A lone tryptophan, set in a loop beside a serine and an arginine, is the most distinctive residue of the site explored here. The target is a DUF3768 domain-containing protein from Geothrix, possibly just one domain of it, and the binder is an antibody Fv. All structures and binding effects come from computer modelling, and none has been measured.

Target: MVMITRAGIQNERWRRLLSQEHPVSPLYARLYVTRGVHHHPRGYEALRWLLTCPTQTDDGINPWGDCDMLKVVLDGDTFYLKVDCYARSWGPNEASEDPANDEMTTRVYTCMLAGEY

Starting design: VH: EVQLVESGPALVKPTQTLTLTCSFSGFSLSDNNIADSWIRQPPGKALEWLALIHQRPFNTYITYSSSLKTRLTISKDTSKSQVVLTMTNMDPVDTATYYCARAIMSLPPPGDPFDLWGRGTLVTVSS VL: QPVLTQPPSASGTPGQRVTISCSGSSSNIGRNPVSWYQQVPGTAPKLLIYGNNKRASGVPDRFSGSKSATSASLAISGLQSEDEADYYCAAIDNSEEPTVVFGGGTKLTVL

In silico complex, binder last:
């Protein structure tokens, strides 16, 4: 059984909020789509699935419980949704020192094709 | 050759509604890594931010200057490569150069700098 | 009234180092990155610094930014005559719904 970390809980919470009609401020979470996904005939279908699907812990995805990667395969093409937790004000390495703390963290979700990863 | 060009009336009478259009060239407005903004500058005075619009795959985020929000509306039409600002009830104190600008939202840390500005359009509010 | 406070003017001679301060609060500079803009009179602003201390493309190494607590500073070393311009700081303020706030601007004169 994979234990979900505190950061993983927030990564999952904000992932699902990005697909909803009620807008979330980009200060807390952002969604980017690569050119490959944008031009792919099923790219936005893959994106919607990746934002709304259940938490993935099977098949080697998220073995540490951070919930920072998801994937789906459509028409033989693999799509990823990756989340990076950035500090808003801190440090030269730009990573959040406490990803579970939403007030110091901006989550960036990027949907990409496997060949773009 | 990425460009932003502001257009709209040079002269507006008090109480009228101002409509400004920002036209983009050299990049697609469907790029969800950017946001579009309007900033103004009265002659000889400081920059004042007005509004920002960020279109995303499933929703659109909009934010306005707190002091002017009841007078402002921003919208984006990607099929026309345009962002439009509407400001109601114009007054002589609203005389300013109005700039459209692009915010880059993909740069870490996330502070959304305005990396591209139009040349601005002067709007005079006078009888 | 600008939310971020800058000195209205600054001056230096060629080759010197000049700093321009920007004072804010915990709801803007204290928790969000600072950007700096240069505006040559009669032209649109141009991005110099983003993310507190990162130079925009094409900006010379003599421009640098820093931040401490709720204050930010732009430093210009090796001052040159073309550096004469107005300089603005900016940051997101999220005391309520997020907005962008600018400083009042600093007119830099090169003597």
């Amino acid at each position: 059984m994979v234990m979900i970390t505190r950061a993983g809980i927030q990564n999952e919470r904000w992932r699902r909020l990005l697909s909803q009609e009620h807008p979330v401020s980009p200060l807390y979470a952002r969604l980017y789509v690569t050119r490959g996904v944008h031009h792919h005939p099923r790219g936005y279908e893959a994106l919607r699935w990746l934002l709304t699907c259940p938490t993935q812990t099977d098949d080697g995805i998220n073995p540490w419980g951070d919930c920072d990667m998801l994937k789906v395969v459509l028409d033989g093409d693999t799509f990823y949704l990756k989340v990076d937790c950035y500090a808003r004000s801190w440090g030269p390495n730009e990573a959040s020192e406490d990803p579970a703390n939403d007030e110091m963290t901006t989550r960036v979700y990027t949907c990409m094709l496997a060949g773009e990863y | 050759e990425v460009q932003l060009v502001e257009s709209g009336p040079a002269l507006v009478k008090p109480t009228q509604t101002l409509t400004l259009t920002c036209s983009f060239s050299g990049f697609s407005l469907s790029d969800n890594n950017i946001a579009d903004s309007w900033i103004r500058q009265p002659p000889g005075k400081a920059l004042e931010w007005l509004a920002l619009i960020h279109q995303r795959p499933f929703n659109t985020y909009i934010t306005y200057s707190s002091s002017l929000k009841t007078r402002l509306t921003i919208s984006k039409d990607t099929s026309k490569s345009q962002v439009v600002l509407t400001m109601t009830n114009m007054d002589p104190v609203d005389t300013a150069t109005y700039y459209c600008a692009r915010a880059i939202m993909s740069l870490p840390p996330p502070g959304d700098p305005f990396d591209l500005w139009g040349r601005g359009t002067l709007v005079t509010v006078s009888s | 009234q600008p939310v971020l406070t800058q000195p209205p003017s600054a001056s230096g001679t060629p080759g010197q180092r000049v700093t321009i301060s920007c004072s804010g609060s915990s709801s803007n500079i204290g928790r969000n990155p600072v950007s700096w803009y240069q505006q040559v009179p009669g032209t649109a602003p141009k991005l110099l610094i983003y993310g507190n201390n990162k130079r925009a493309s094409g900006v010379p190494d003599r421009f640098s930014g820093s931040k401490s607590a709720t204050s930010a500073s732009l430093a210009i070393s090796g001052l040159q005559s073309e550096d004469e311009a107005d300089y603005y700081c900016a940051a997101i303020d999220n005391s309520e719904e997020p907005t962008v706030v600018f400083g009042g601007g600093t007119k830099l004169t090169v003597l």

HC and LC denote the antibody's heavy and light chains, and residues are numbered sequentially along each chain. Every variant is made from, and compared with, the best design so far, called the baseline.

## Variant 1: HC position 31

HC D31, in CDR-H1, has no stable contact with the target. Is binding impaired by HC D31→P?

Result: Not at all; it is predicted to be enhanced, and the mutation joins the baseline. Proline makes no stable contact either. Its ring restricts the backbone and may steady the loop, though that is only an inference.

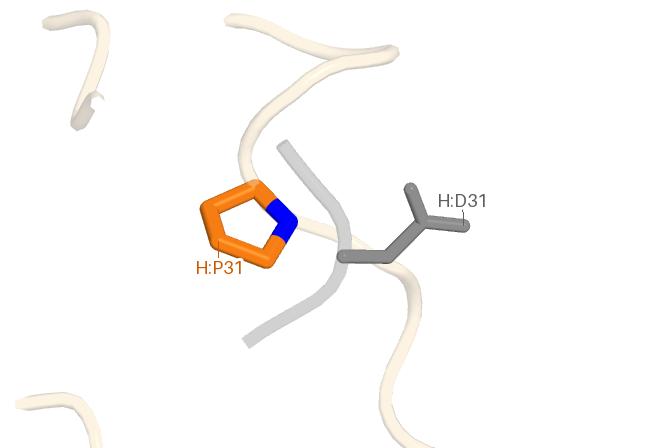
HC D31→P has no target residue near enough to draw; close-ups show the old side chain in gray, the new in orange and target residues in blue. Throughout, dashed lines are the polar contacts of just the one model drawn; the description keeps to bonds found in a majority of the models.

## Variant 2: HC position 61

HC Y61, in CDR-H2, lies against the target loop of P23, V24, S25 and P26. Does HC Y61→Q give tighter, looser or the same binding?

Result: Much looser, by prediction, so tyrosine stays. The variant cannot be placed on the target with confidence, leaving its contacts unknown. Aromatic rings pack well against prolines, and a flexible, polar glutamine probably cannot replace that broad face.

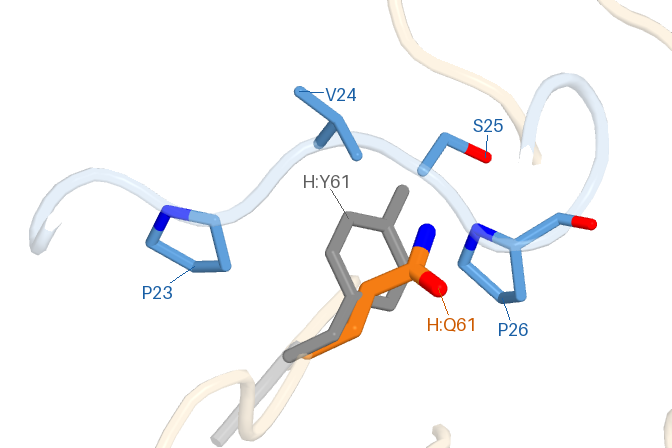
HC Y61→Q, overlaid on the baseline's pose, with target P23, V24, S25 and P26.

## Variant 3: LC position 31

LC R31, in CDR-L1, forms a salt bridge with target E103. Would swapping the baseline for the LC R31→L variant improve our hit?

Result: No, it is a large predicted setback, and arginine stays. Here too the model finds no reliable arrangement of the complex. Leucine is shorter and uncharged, so the loss of the salt bridge is the likely cause.

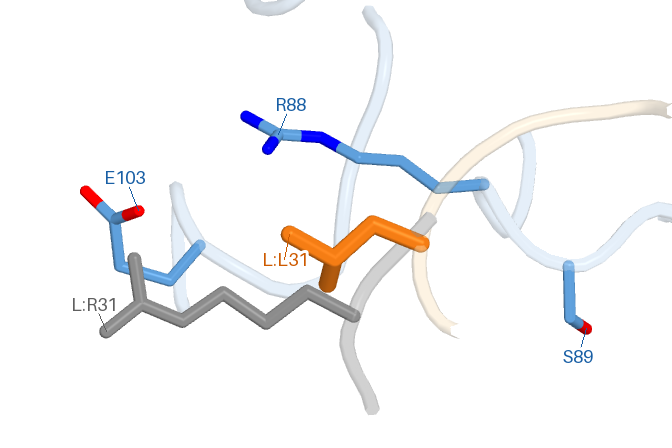
LC R31→L with target R88, S89 and E103.

## Variant 4: HC position 105

HC M105, in CDR-H3, rests on target P26 and R30, while its backbone hydrogen-bonds to target R30 and Y32. How does HC M105→D rate as a modification?

Result: Harmful to predicted binding, so methionine stays. Aspartate hydrogen-bonds to target Y32 but loses the packing and forms no salt bridge with R30. Contacts shift elsewhere too, with HC P31 reaching target H38 and LC P98 leaving target S25. A short, charged side chain seems a poor substitute for methionine's nonpolar reach.

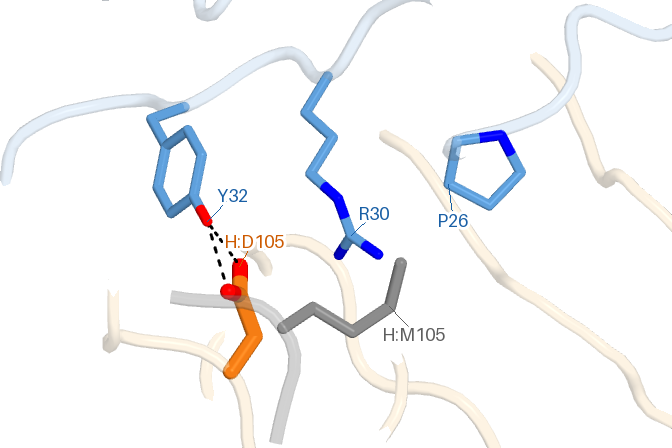
HC M105→D with target P26, R30 and Y32.

## Variant 5: LC position 34

LC V34, in CDR-L1, makes no lasting contact with the target. Which label fits LC V34→F: beneficial, detrimental or neutral?

Result: Beneficial, the model predicts, and phenylalanine is carried forward alongside HC P31. It makes no lasting contact either, so the interface does not explain the gain. The larger ring might support the loop from within the antibody.

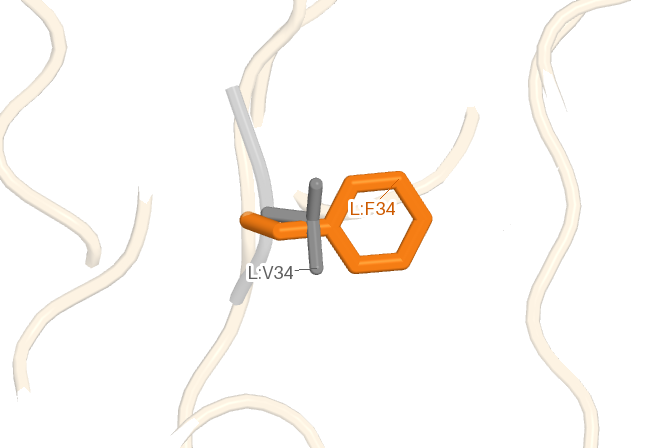
LC V34→F, with no target residue close enough to be shown.

## Variant 6: HC position 56

HC R56, in CDR-H2, hydrogen-bonds to the backbone of target V24. Does binding suffer with HC R56→Q?

Result: No, predicted binding improves, and glutamine enters the baseline. It makes the same hydrogen bond, which needs a donor but no charge. Shedding a long, charged side chain may lower the cost of fitting here, although the contacts alone do not show why it helps.

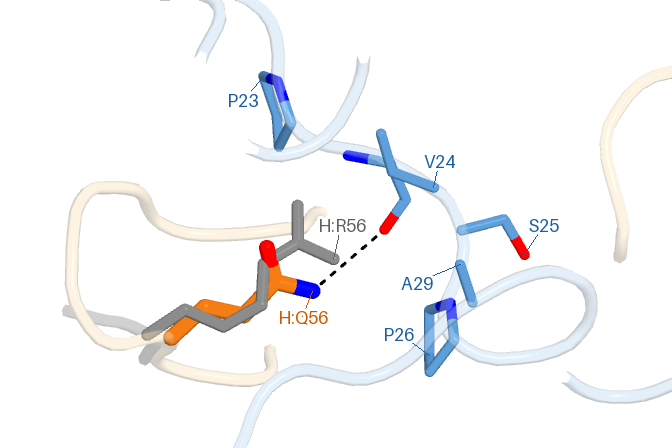
HC R56→Q with target P23, V24, S25, P26 and A29.

## Variant 7: LC position 94

LC N94, in CDR-L3, touches target L27 and hydrogen-bonds to target Y28 and E103. What is the verdict on LC N94→Y: tighter, looser or the same?

Result: Far looser in the model, so asparagine remains. Tyrosine packs against target L27 and R88 and hydrogen-bonds to R88, but the bonds to Y28 and E103 disappear. LC N32 also loses its own bond to R88. The bulky ring appears to disrupt a polar network that the small amide fits.

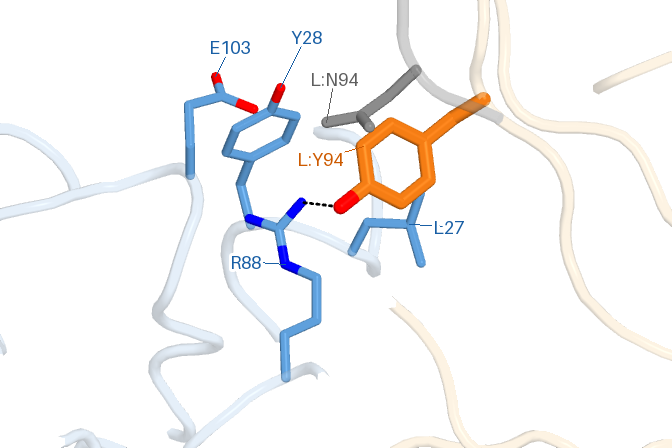
LC N94→Y with target L27, Y28, R88 and E103.

## Variant 8: HC position 32

HC N32, in CDR-H1, leans on target Y32. Would trading the baseline for HC N32→Y be a step forward?

Result: No, it is predicted to be a lateral change, and the baseline stands. Tyrosine keeps that contact, extends to target V33 and Y44, and hydrogen-bonds to Y44. There seems to be room for a ring, but more contact need not bring better predicted binding.

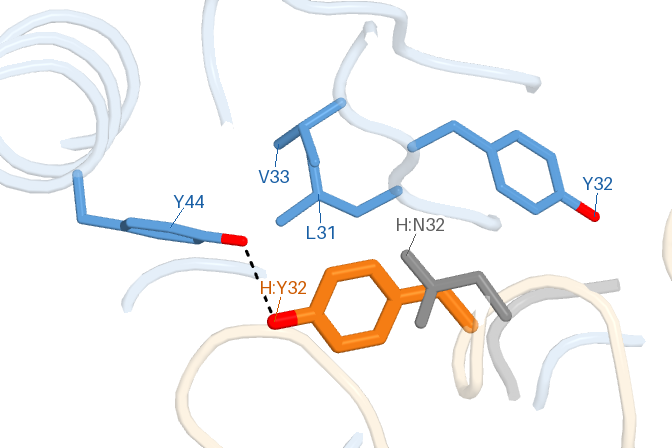
HC N32→Y with target L31, Y32, V33 and Y44.

## Variant 9: HC position 33

HC N33, also in CDR-H1, now only grazes target Y32. How would you rate HC N33→E?

Result: Most likely neutral for predicted binding, so it is not adopted. Glutamate packs against target Y32, and HC N32 gains a hydrogen bond to the backbone of target L31. Meanwhile, HC P110 replaces HC P109 against target Y86 and T106. These shifts may roughly cancel, and the new charge finds no partner.

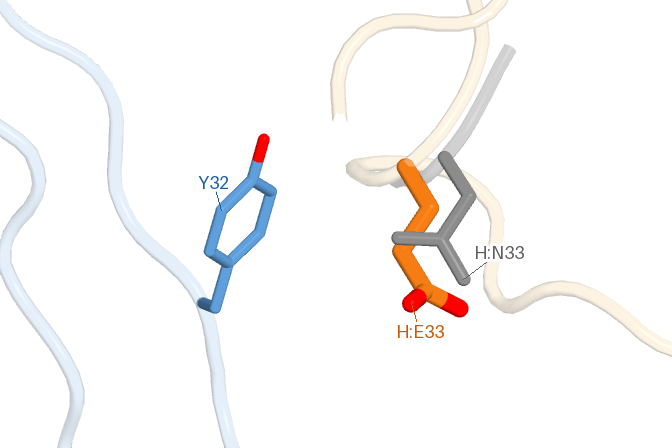
HC N33→E with target Y32.

## Variant 10: LC position 98

LC P98, in CDR-L3, sits against target S25 and L27. Is LC P98→F beneficial, detrimental or neutral?

Result: Strongly detrimental, by prediction, and proline is kept. Phenylalanine touches target P26 and L27 instead. CDR-H3 contacts also rearrange: HC M105 gains some, but HC L107 leaves target Y32 and V108, and HC P109 leaves target T106. The large ring may shift the whole fit, and proline's hold on the loop shape may be missed.

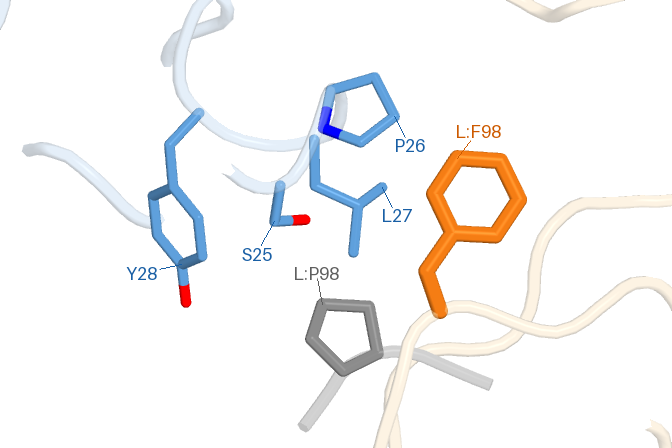
LC P98→F with target S25, P26, L27 and Y28.

## Variant 11: HC position 110

In the current baseline, HC P110 of CDR-H3 just brushes the site's tryptophan, W90. Is binding weakened by HC P110→E?

Result: No, it is predicted to be preserved, and with no gain the baseline stays. Glutamate has no stable target contact, while HC N59 exchanges packing on target P23 for a hydrogen bond to the backbone of L18. So marginal a position probably has little to lose.

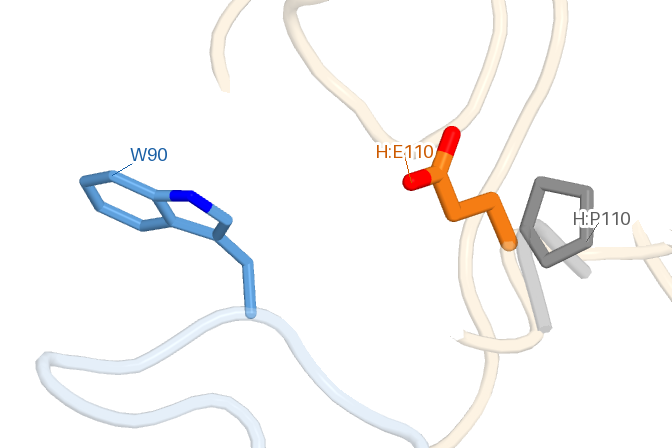
HC P110→E with target W90.

## Variant 12: LC position 32

LC N32, in CDR-L1, hydrogen-bonds to target R88. Is binding tighter, looser or the same with LC N32→Y?

Result: Much looser, the model predicts, so asparagine is retained. Tyrosine lies against target L27 and R88 without that hydrogen bond. LC N94 loses its bond to target Y28, and HC N59 and HC Y61 come away from target P23. As at LC position 94, a ring seems to crowd a closely fitted polar region.

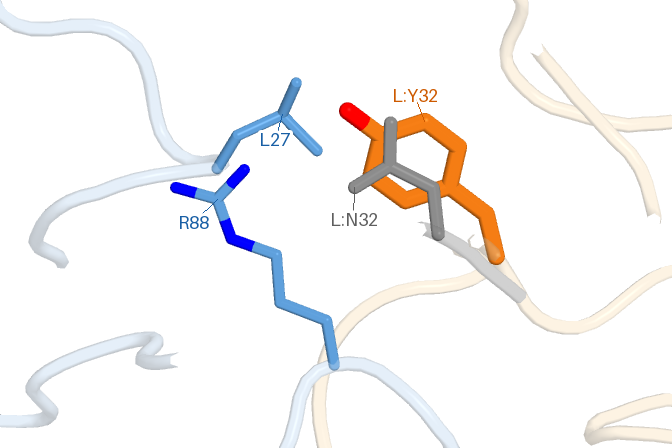
LC N32→Y with target L27 and R88.

## Variant 13: HC position 54

HC H54, in CDR-H2, packs against target P26. Would the HC H54→K variant make a better hit than the baseline?

Result: No, it is a major predicted setback, and histidine stays. Lysine still touches P26 but brings a positive charge close to target R30. HC M105 loses its hold on target P26 and Y32, and HC L107 leaves target V108. Charge repulsion plausibly unsettles the neighboring CDR-H3.

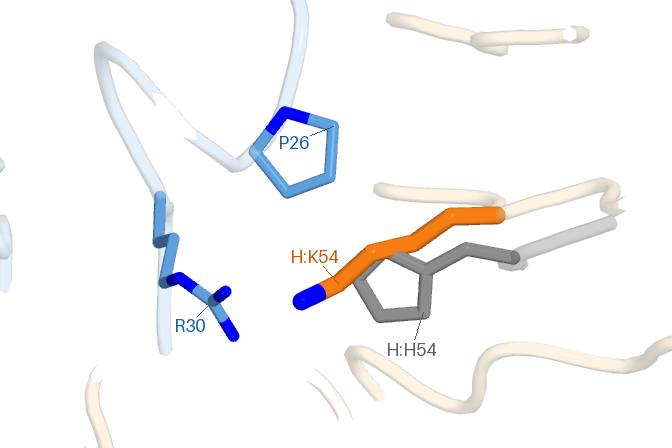
HC H54→K with target P26 and R30.

## Variant 14: HC position 58

HC F58, in CDR-H2, nestles against Y44, L47, R48 and L51 on a target helix. What rating does HC F58→E earn?

Result: Harmful in the prediction, so phenylalanine remains. Glutamate forms a salt bridge with target R48 and still touches L51, but gives up Y44 and L47. The charge pair apparently cannot repay the lost hydrophobic packing.

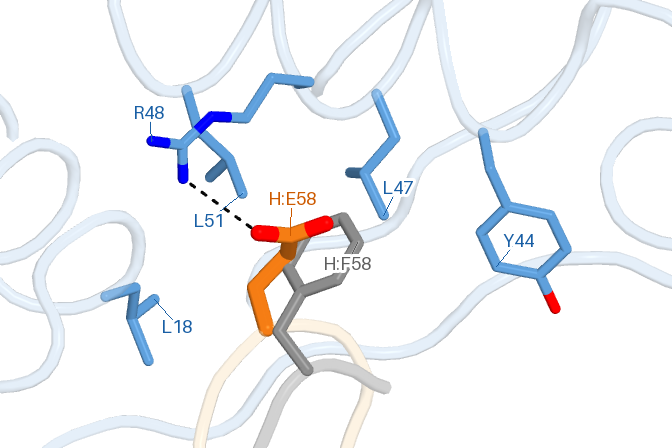
HC F58→E with target L18, Y44, L47, R48 and L51.

## The resulting design

The best design overall is variant 6, which carries HC D31→P, HC R56→Q and LC V34→F. It is predicted to bind far better than the starting design, with a confidently modelled interface.

Final design: VH: EVQLVESGPALVKPTQTLTLTCSFSGFSLSPNNIADSWIRQPPGKALEWLALIHQQPFNTYITYSSSLKTRLTISKDTSKSQVVLTMTNMDPVDTATYYCARAIMSLPPPGDPFDLWGRGTLVTVSS VL: QPVLTQPPSASGTPGQRVTISCSGSSSNIGRNPFSWYQQVPGTAPKLLIYGNNKRASGVPDRFSGSKSATSASLAISGLQSEDEADYYCAAIDNSEEPTVVFGGGTKLTVL

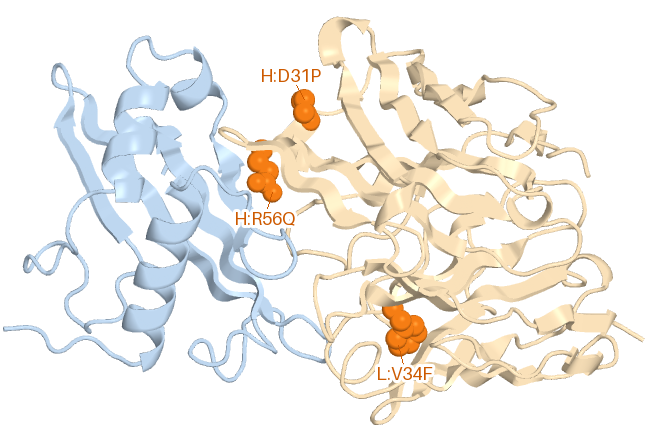
The whole final complex, with the target in pale blue, the binder in pale orange and side chains that differ from the start as orange spheres.

## What this target wants

The predictions favor aromatic or nonpolar cover for the target's P23–P26 loop, supplied by HC Y61, HC H54 and HC M105, and an aromatic ring at HC F58 for the helix. Around target L27, Y28, R88 and E103, they favor a positive charge at LC R31, small amides at LC N32 and LC N94, and a compact proline at LC P98. HC L107, P108 and P109 add packing, and HC D112 pairs with target R30, though these positions are untested.

The predicted gains come from a neutral hydrogen-bond donor at HC position 56, and from proline at HC 31 and phenylalanine at LC 34, both without stable target contact. HC positions 32, 33 and 110 tolerate the mutations tried but gain nothing. The predictions argue against aromatic bulk at LC 32, 94 and 98, positive charge beside target R30, losing the salt bridge to E103, and trading broad packing for a polar or acidic side chain.